# Tuning a minibinder against a Copia-like domain protein

The target was a retrotransposon Copia-like N-terminal domain-containing protein from Closterium sp. NIES-67, and the sequence used may represent a single domain of it.

Target sequence: MAYPSASLSNPITPLRLDPNGSSPNFKEWSYGVDKHLLSRKIEGICLKDVLLNRGKGKMPILPKKLSATATGEELKTHEESMSKYEESYSVWEQADAAIIGVFVGTTPSELVKTYHNYPSAHAIWEYLNDRFLNKTAKS

Starting binder, 70 residues: SELERQINHLRFKIKVLKKELAINQKRFAFYSAQWDSPRIQREKGVIAKRIKETEASIAATEAALAKLES

Folding the sequences together gives this model.
């Protein structure tokens, strides 16, 4: 019954729900997820950065619109930016899917039914924190 | 010549814009296959606006090229 361990110290205790919809072990689960993702990379991108939408883990942003008066050099730069955007999105999508897999594997099916249609691991993470990090909920 | 340089510039611009259009059309199709959410709708809106702007830029550039080649 061991969890994936990118290291032996990174098991994730599954998130539990009370009958009232609170989670008594949210902080324990959250810490486990943090440690697990911190130890994992895809194509050089740390999964914790993807989870937090920061640094190299940010969702790639569509390059700015080409200027109507763009020079030949600006055209070359824009073409390169669009190619990099396309490539970066592919890597980001792979990393994002990996994190979503962790969420699906460690949270109750009732929650999966709610968040399965969210657009990113980061969006799911924000939802879970908003729902359960309202901290007196455990009590 | 200057005319040849202008024509080549506009042809290159059209090529760059058509590539951008294809990338964005692919991304728009990807988001259109996703379950709807406020975030997905915002992303689709951003991409849709860029597609429309790019189509307009291609049309304007093609018109300018046609005038130079006539």

The site centred on a target helix, running roughly from G72 to E93, that mixed hydrophobic side chains with glutamates. The binder's first helix lay along it and also touched the preceding loop, while its second helix reached target L62, P63, K65 and P119.

All structures and binding outcomes here were computed, and none was tested experimentally. Each variant was made from the working design, the best so far, and compared with it.

## Variant 1

Y31M + E43R + R50S weakened predicted binding. Binder Y31 lost its hydrogen bond to target Y89, and the short S50 gave up arginine's packing on target L62 and K65 and its bond to the P63 backbone. Binder R43 only grazed the target, apparently offering little in return.

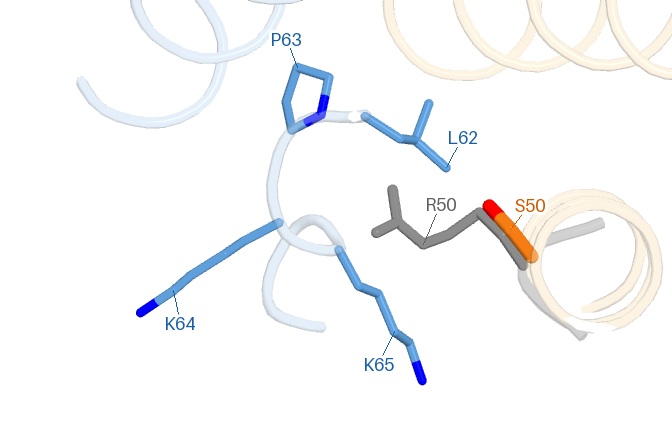
R50S beside target L62, P63 and K65, with the old side chain gray, the new one orange and target residues blue. Dashes in these pictures mark polar contacts in a single prediction; some don't hold up in repeat predictions, and the text doesn't count them.

## Variant 2

With V16A + R39M + E53Y, predicted binding was much weaker, and no reliable pose emerged. Binder V16 had rested on target E79 and binder R39 on target P119, while binder E53 only brushed target K65. Shrinking the valine or removing the arginine's charge may have mattered, but the effects could not be separated.

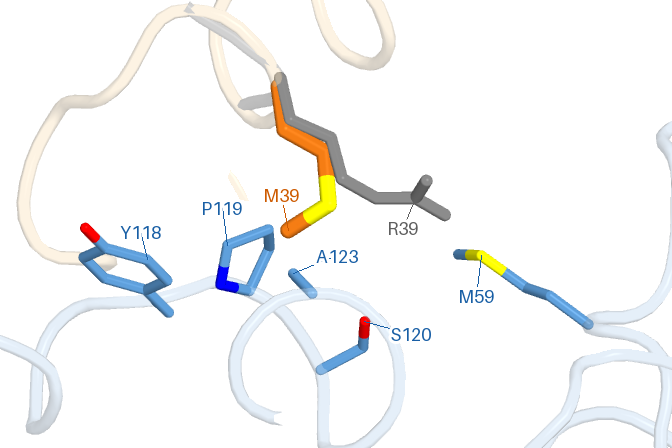
R39M, overlaid on the earlier pose, near target Y118, P119 and S120.

## Variant 3

L17Q + E20D made predicted binding far weaker, leaving the binder without a convincing placement. Binder L17 had made a hydrophobic contact with target L66, and binder E20 had hydrogen-bonded to target H78 while lying against M82. Glutamine is more polar than leucine and aspartate is shorter than glutamate, so either could have spoiled the fit.

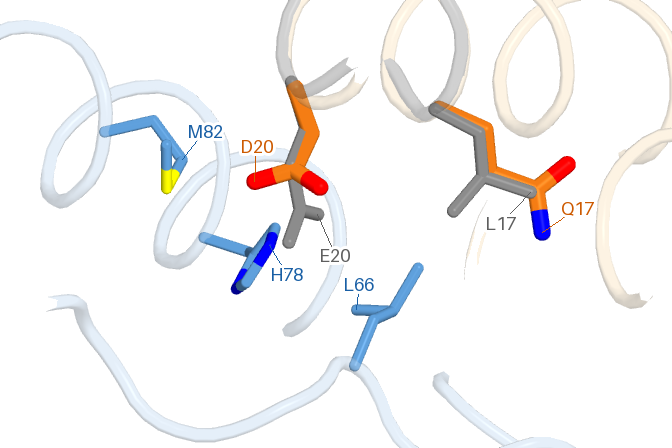
L17Q and E20D, overlaid on the earlier pose, with target L66, H78 and M82.

## Variant 4

H9Y + R50E left predicted binding about the same. Binder Y9 kept histidine's hydrogen bond to the target A70 backbone and extended its packing from T71 to G72 and L75. Binder E50 nearly lost touch with the target, and the shifted pose dropped contacts with target Y89 and E93. Gains and losses seemed to cancel, and the working design stayed.

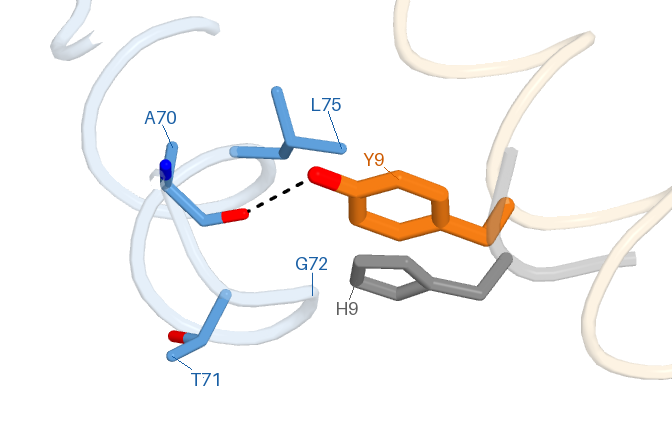
H9Y beside target A70, T71, G72 and L75.

## Variant 5

For E20H + R50Y, predicted binding fell sharply. No trustworthy pose was found. Rings had replaced the flexible binder side chains that bonded to target H78 and the P63 backbone. Since position 50 had just tolerated a charge reversal, E20H was the likelier cause.

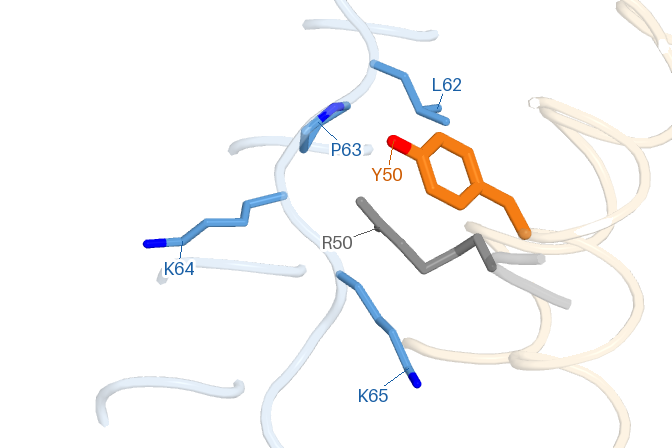
R50Y near target L62, P63 and K65.

## Variant 6

H9A + R39Y gave weaker predicted binding. Neither new side chain held a steady contact, so the binder lost its links to target A70 and T71 at one end of the site and P119 at the other. The pose moved, and binder F30 and Y31 also let go of target E93 and Y89.

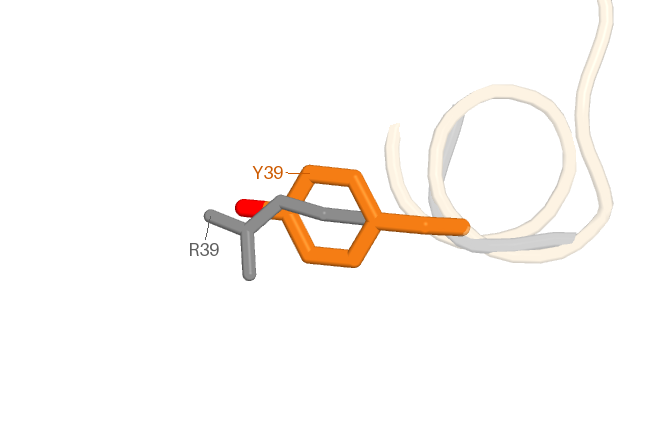
R39Y, with the old binder overlaid on the new pose and no target residue close enough to draw.

## Variant 7

K19Y + E20H was predicted to bind far more weakly and yielded no dependable pose. Binder K19 had formed a salt bridge with target E79 and a hydrogen bond with S83. Tyrosine cannot supply that charge, and the neighbouring histidine again removed the glutamate that bonded to target H78.

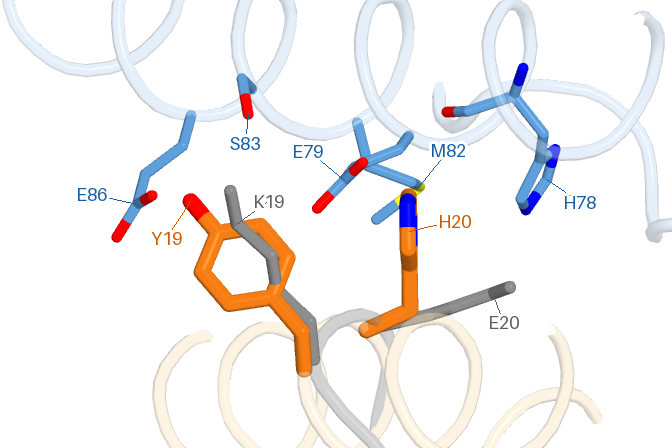
K19Y and E20H, overlaid on the earlier pose, with target H78, E79, M82 and S83.

## Variant 8

Predicted binding was much weaker with E20T + R50Q, and the complex could not be modelled confidently. A short, branched threonine probably could not reach across target M82 to H78 as binder E20 had. The loss of binder R50 may have contributed.

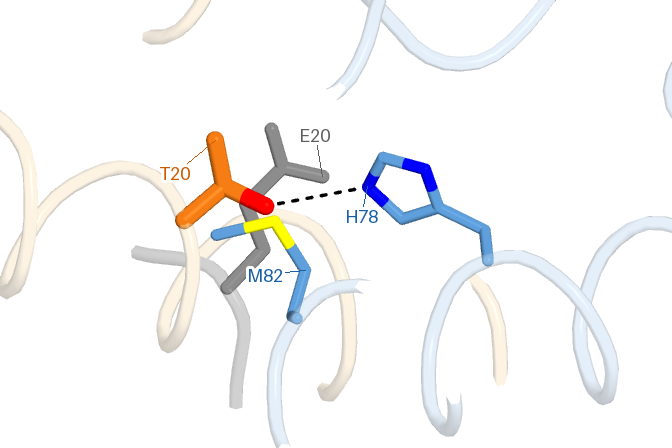
E20T beside target H78 and M82.

## Variant 9

I23V + V46P made no real difference to predicted binding and was not kept. Binder V23 still sat against target M82 and E86 and also touched Y85, suggesting that a smaller branched hydrophobe sufficed. Binder V46 had only skimmed target L62. Proline usually strains a helix, but no net cost appeared here.

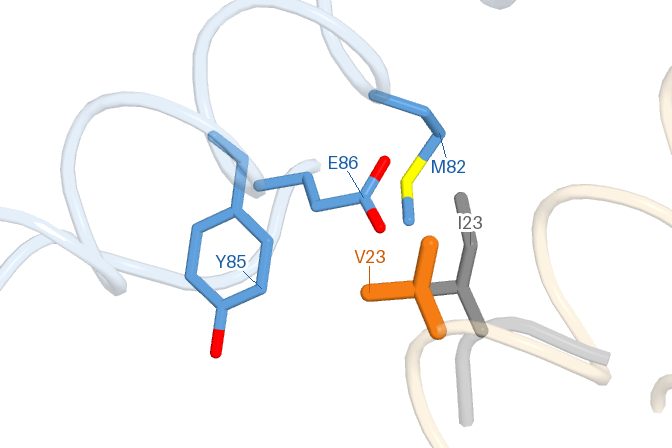
I23V with target M82, Y85 and E86.

## Variant 10

K13R + Y31L strengthened predicted binding and became the working design. Binder K13 had hydrogen-bonded to the target A68 backbone, and R13 bonded to the backbone of both S67 and A68 while still lying on L75. Arginine's broad guanidinium group suits a loop's exposed carbonyls, which may explain the gain.

Binder L31 gave up the bond to target Y89. The pose also shifted, releasing binder H9 and letting binder K19 form a salt bridge with target E86, so neither substitution could take sole credit.

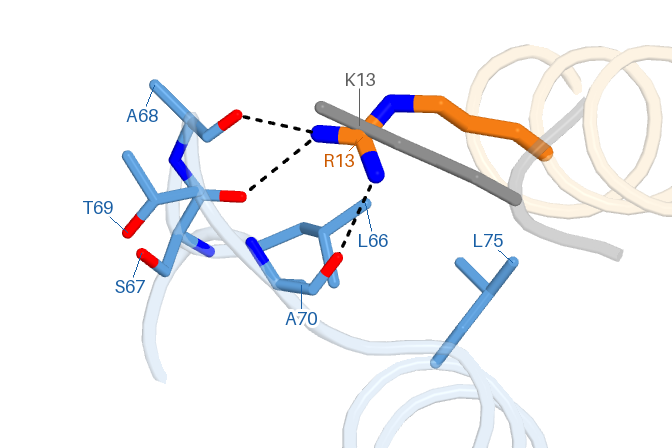
K13R beside target L66, S67, A68 and L75.

## Variant 11

With E20D + I23M, predicted binding weakened. Binder D20 still bonded to target H78 but lost glutamate's packing on K65 and M82 and its bond to the L66 backbone. Binder M23 kept target M82 and E86 but lost Y85. Preserving the charge at position 20 appeared insufficient, although methionine may have shared the blame.

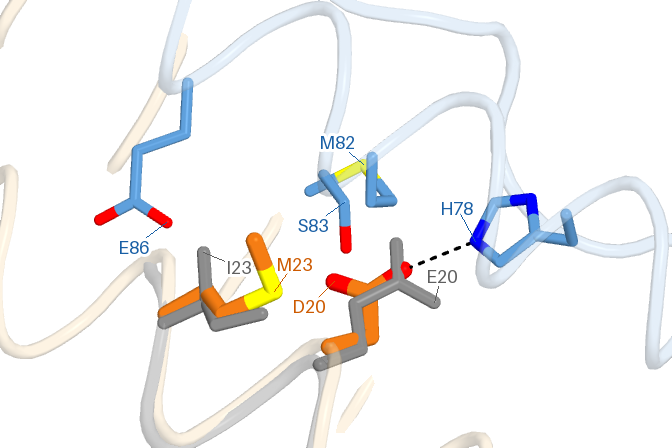
E20D and I23M, with the old binder overlaid on the new pose, near target H78, M82 and E86.

## Variant 12

F12W + E20K + K26R caused a large drop in predicted binding, with no credible pose. Binder F12 had lain on target L75, K76 and E79, and binder K26 had paired with target E93. Both changes preserved side-chain character, whereas E20K put a positive charge near target K65 and H78, making it the leading suspect.

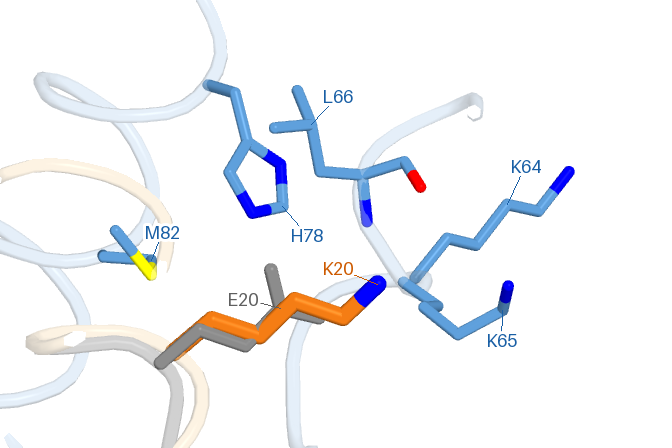
E20K, overlaid on the earlier pose, near target K65, L66, H78 and M82.

## Variant 13

K19E + I23L + F30V left predicted binding much weaker and the pose unresolved. Binder K19 had bridged target E79 and E86, where a glutamate would be expected to meet repulsion. The other substitutions reshaped binder I23, which faced target M82, and shrank binder F30, which by then rested on target M59 and W92.

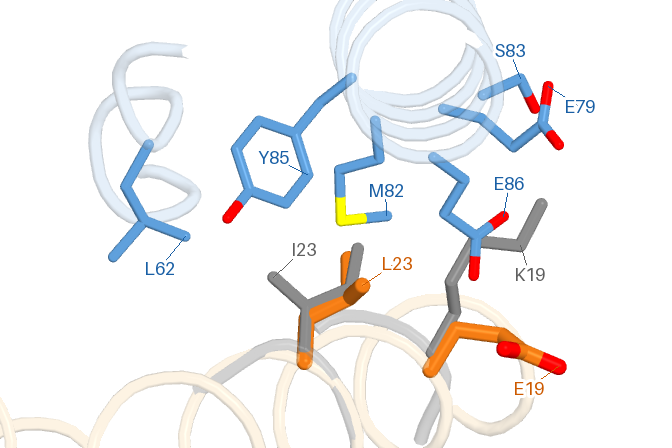
K19E and I23L, overlaid on the earlier pose, with target E79, M82, Y85 and E86.

## Variant 14

V16S + E53D weakened predicted binding greatly. Binder V16 had nestled among target L75, E79 and M82. Serine gained a hydrogen bond to E79 but lost both hydrophobic neighbours, and the pose shifted. Because binder D53 retained the salt bridge to target K65, the lost valine packing was the more plausible cause.

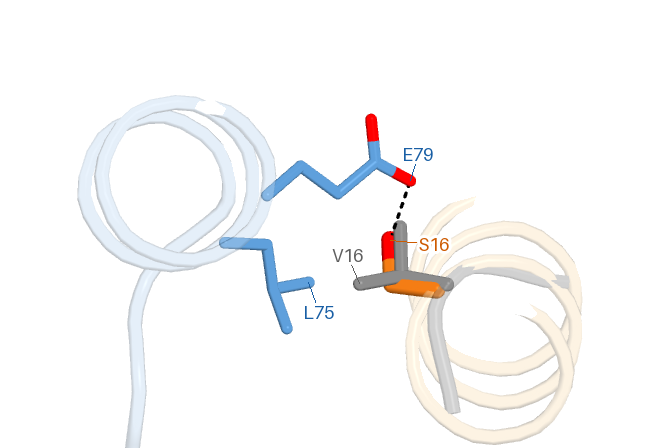
V16S, with the old binder overlaid on the new pose, beside target L75 and E79.

## Variant 15

Predicted binding grew stronger with W35G + E43R, and both substitutions entered the working design. Binder E43 had made no lasting contact. In the shifted pose, R43 lay against target W92, formed a salt bridge with D96 and hydrogen-bonded to the P119 backbone, using both its long chain and its charge.

Binder W35, in the loop between the helices, had hardly touched target A123. E43R had found no such contacts in variant 1, so the flexible glycine or the earlier accepted substitutions may have helped it settle.

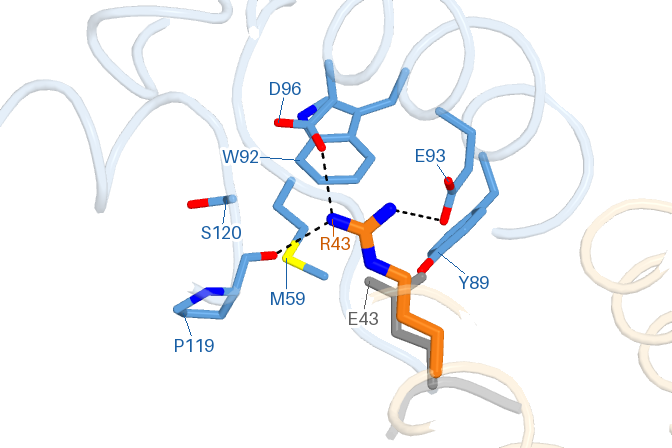
E43R, with the old binder overlaid on the new pose, near target W92, D96 and P119.

## Variant 16

R43N + E53L produced far weaker predicted binding. The short, neutral N43 lost arginine's contacts with target W92, D96 and P119, and binder L53 no longer touched target K65. As the pose moved, binder R39 also left target I100. This supported an anchoring role for R43 without isolating it.

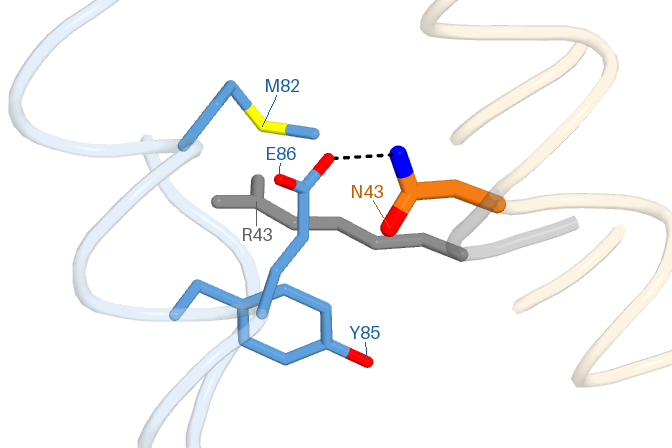
R43N, with the old binder overlaid on the new pose, and target M82, Y85 and E86.

## Variant 17

R27M + R50W reduced the predicted strength of binding. Binder M27 stayed on target Y89 but lost Y85 and the salt bridge to E93. Binder W50 covered target L62, P63 and K65 without arginine's backbone hydrogen bond. Hydrophobic packing seemed a poor substitute for those polar contacts, even though binder R39 picked up target E93.

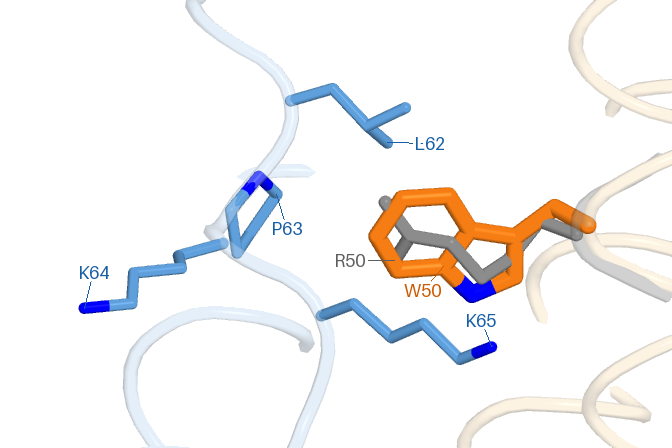
R50W against target L62, P63 and K65.

## Variant 18

I7A + F12Y + F30K brought stronger predicted binding and was carried forward. Binder F30 had rested on target S90 and E93, whereas K30 formed a salt bridge with E86. Binder R27 also paired with target E86, and binder Q34 hydrogen-bonded to target E93.

Binder Y12 kept target L75 but lost K76, and position 7 had no steady contact before or after. Better charge matching was a reasonable explanation, although F30K was never tried alone.

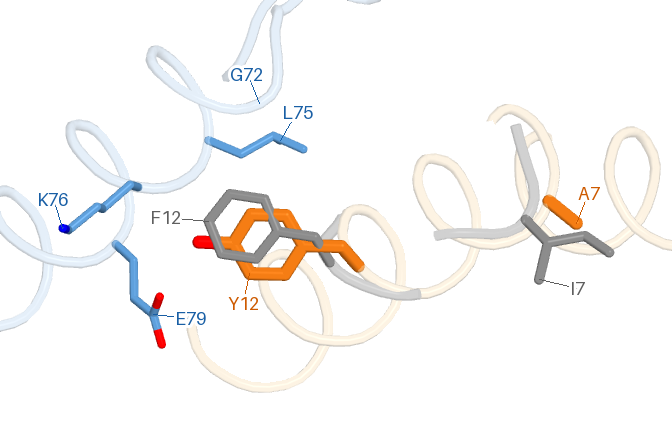
F12Y and I7A, with target G72, L75, K76 and E79.

## Variant 19

E20M + R27Q + E53A made predicted binding much weaker, and no pose could be assigned with confidence. Methionine could not reproduce binder E20's hydrogen bond to target H78, and glutamine lacked the charge that binder R27 had offered target E86 and E93. Binder E53 had been only marginally in contact with target K65.

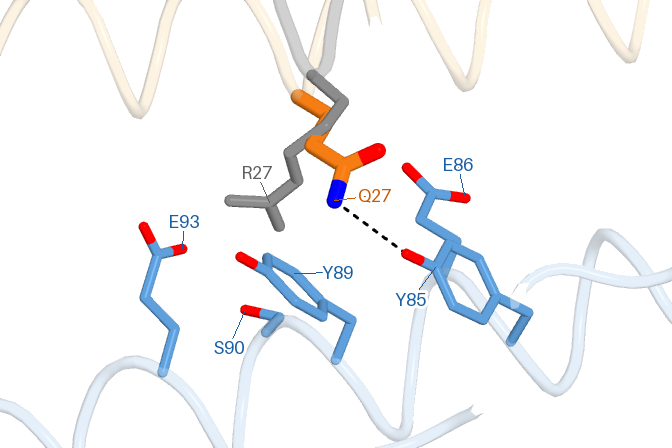
R27Q, near target E86, Y89 and E93.

## The resulting design

Variant 18 was the best overall, carrying I7A + F12Y + K13R + F30K + Y31L + W35G + E43R. Its modelled interface was confident, and its predicted binding was far stronger than that of the starting binder.

Final sequence: SELERQANHLRYRIKVLKKELAINQKRFAKLSAQGDSPRIQRRKGVIAKRIKETEASIAATEAALAKLES

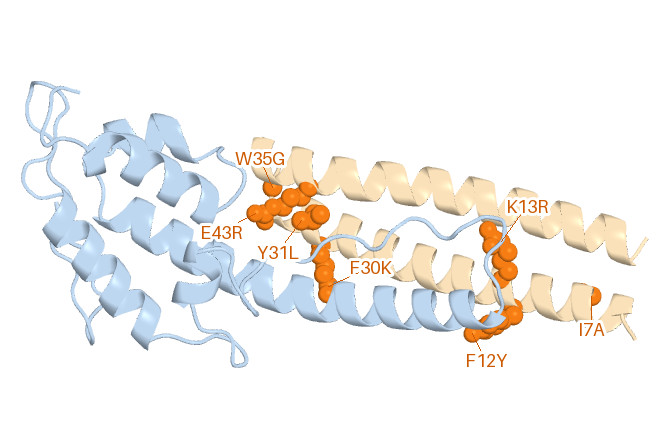
The final complex, with the target pale blue, the binder pale orange and side chains that differ from the start as orange spheres.

## What this target wants from a binder

The predictions favored glutamate at binder position 20, reaching target H78 across M82. Every variant that replaced it did worse, although each carried other substitutions. Around it, they favored hydrophobic side chains at binder positions 16, 17 and 23, against target L75, L66 and M82, with a ring at position 12 also meeting L75.

Positive side chains were favored at binder positions 19, 27 and 30, facing target E79, E86 and E93. Arginine suited position 13, beside the target's loop backbone, and position 43, at target W92 and D96. Binder R39 and R42 added backbone hydrogen bonds along target H116 to Y118. Binder H9 and R50 held the loop near target A70 and P63, but appeared more negotiable.

The predictions argued against replacing binder E20, shrinking V16 or R43, removing the positive charge at 19 or 27, and giving up hydrophobic packing for a small polar side chain.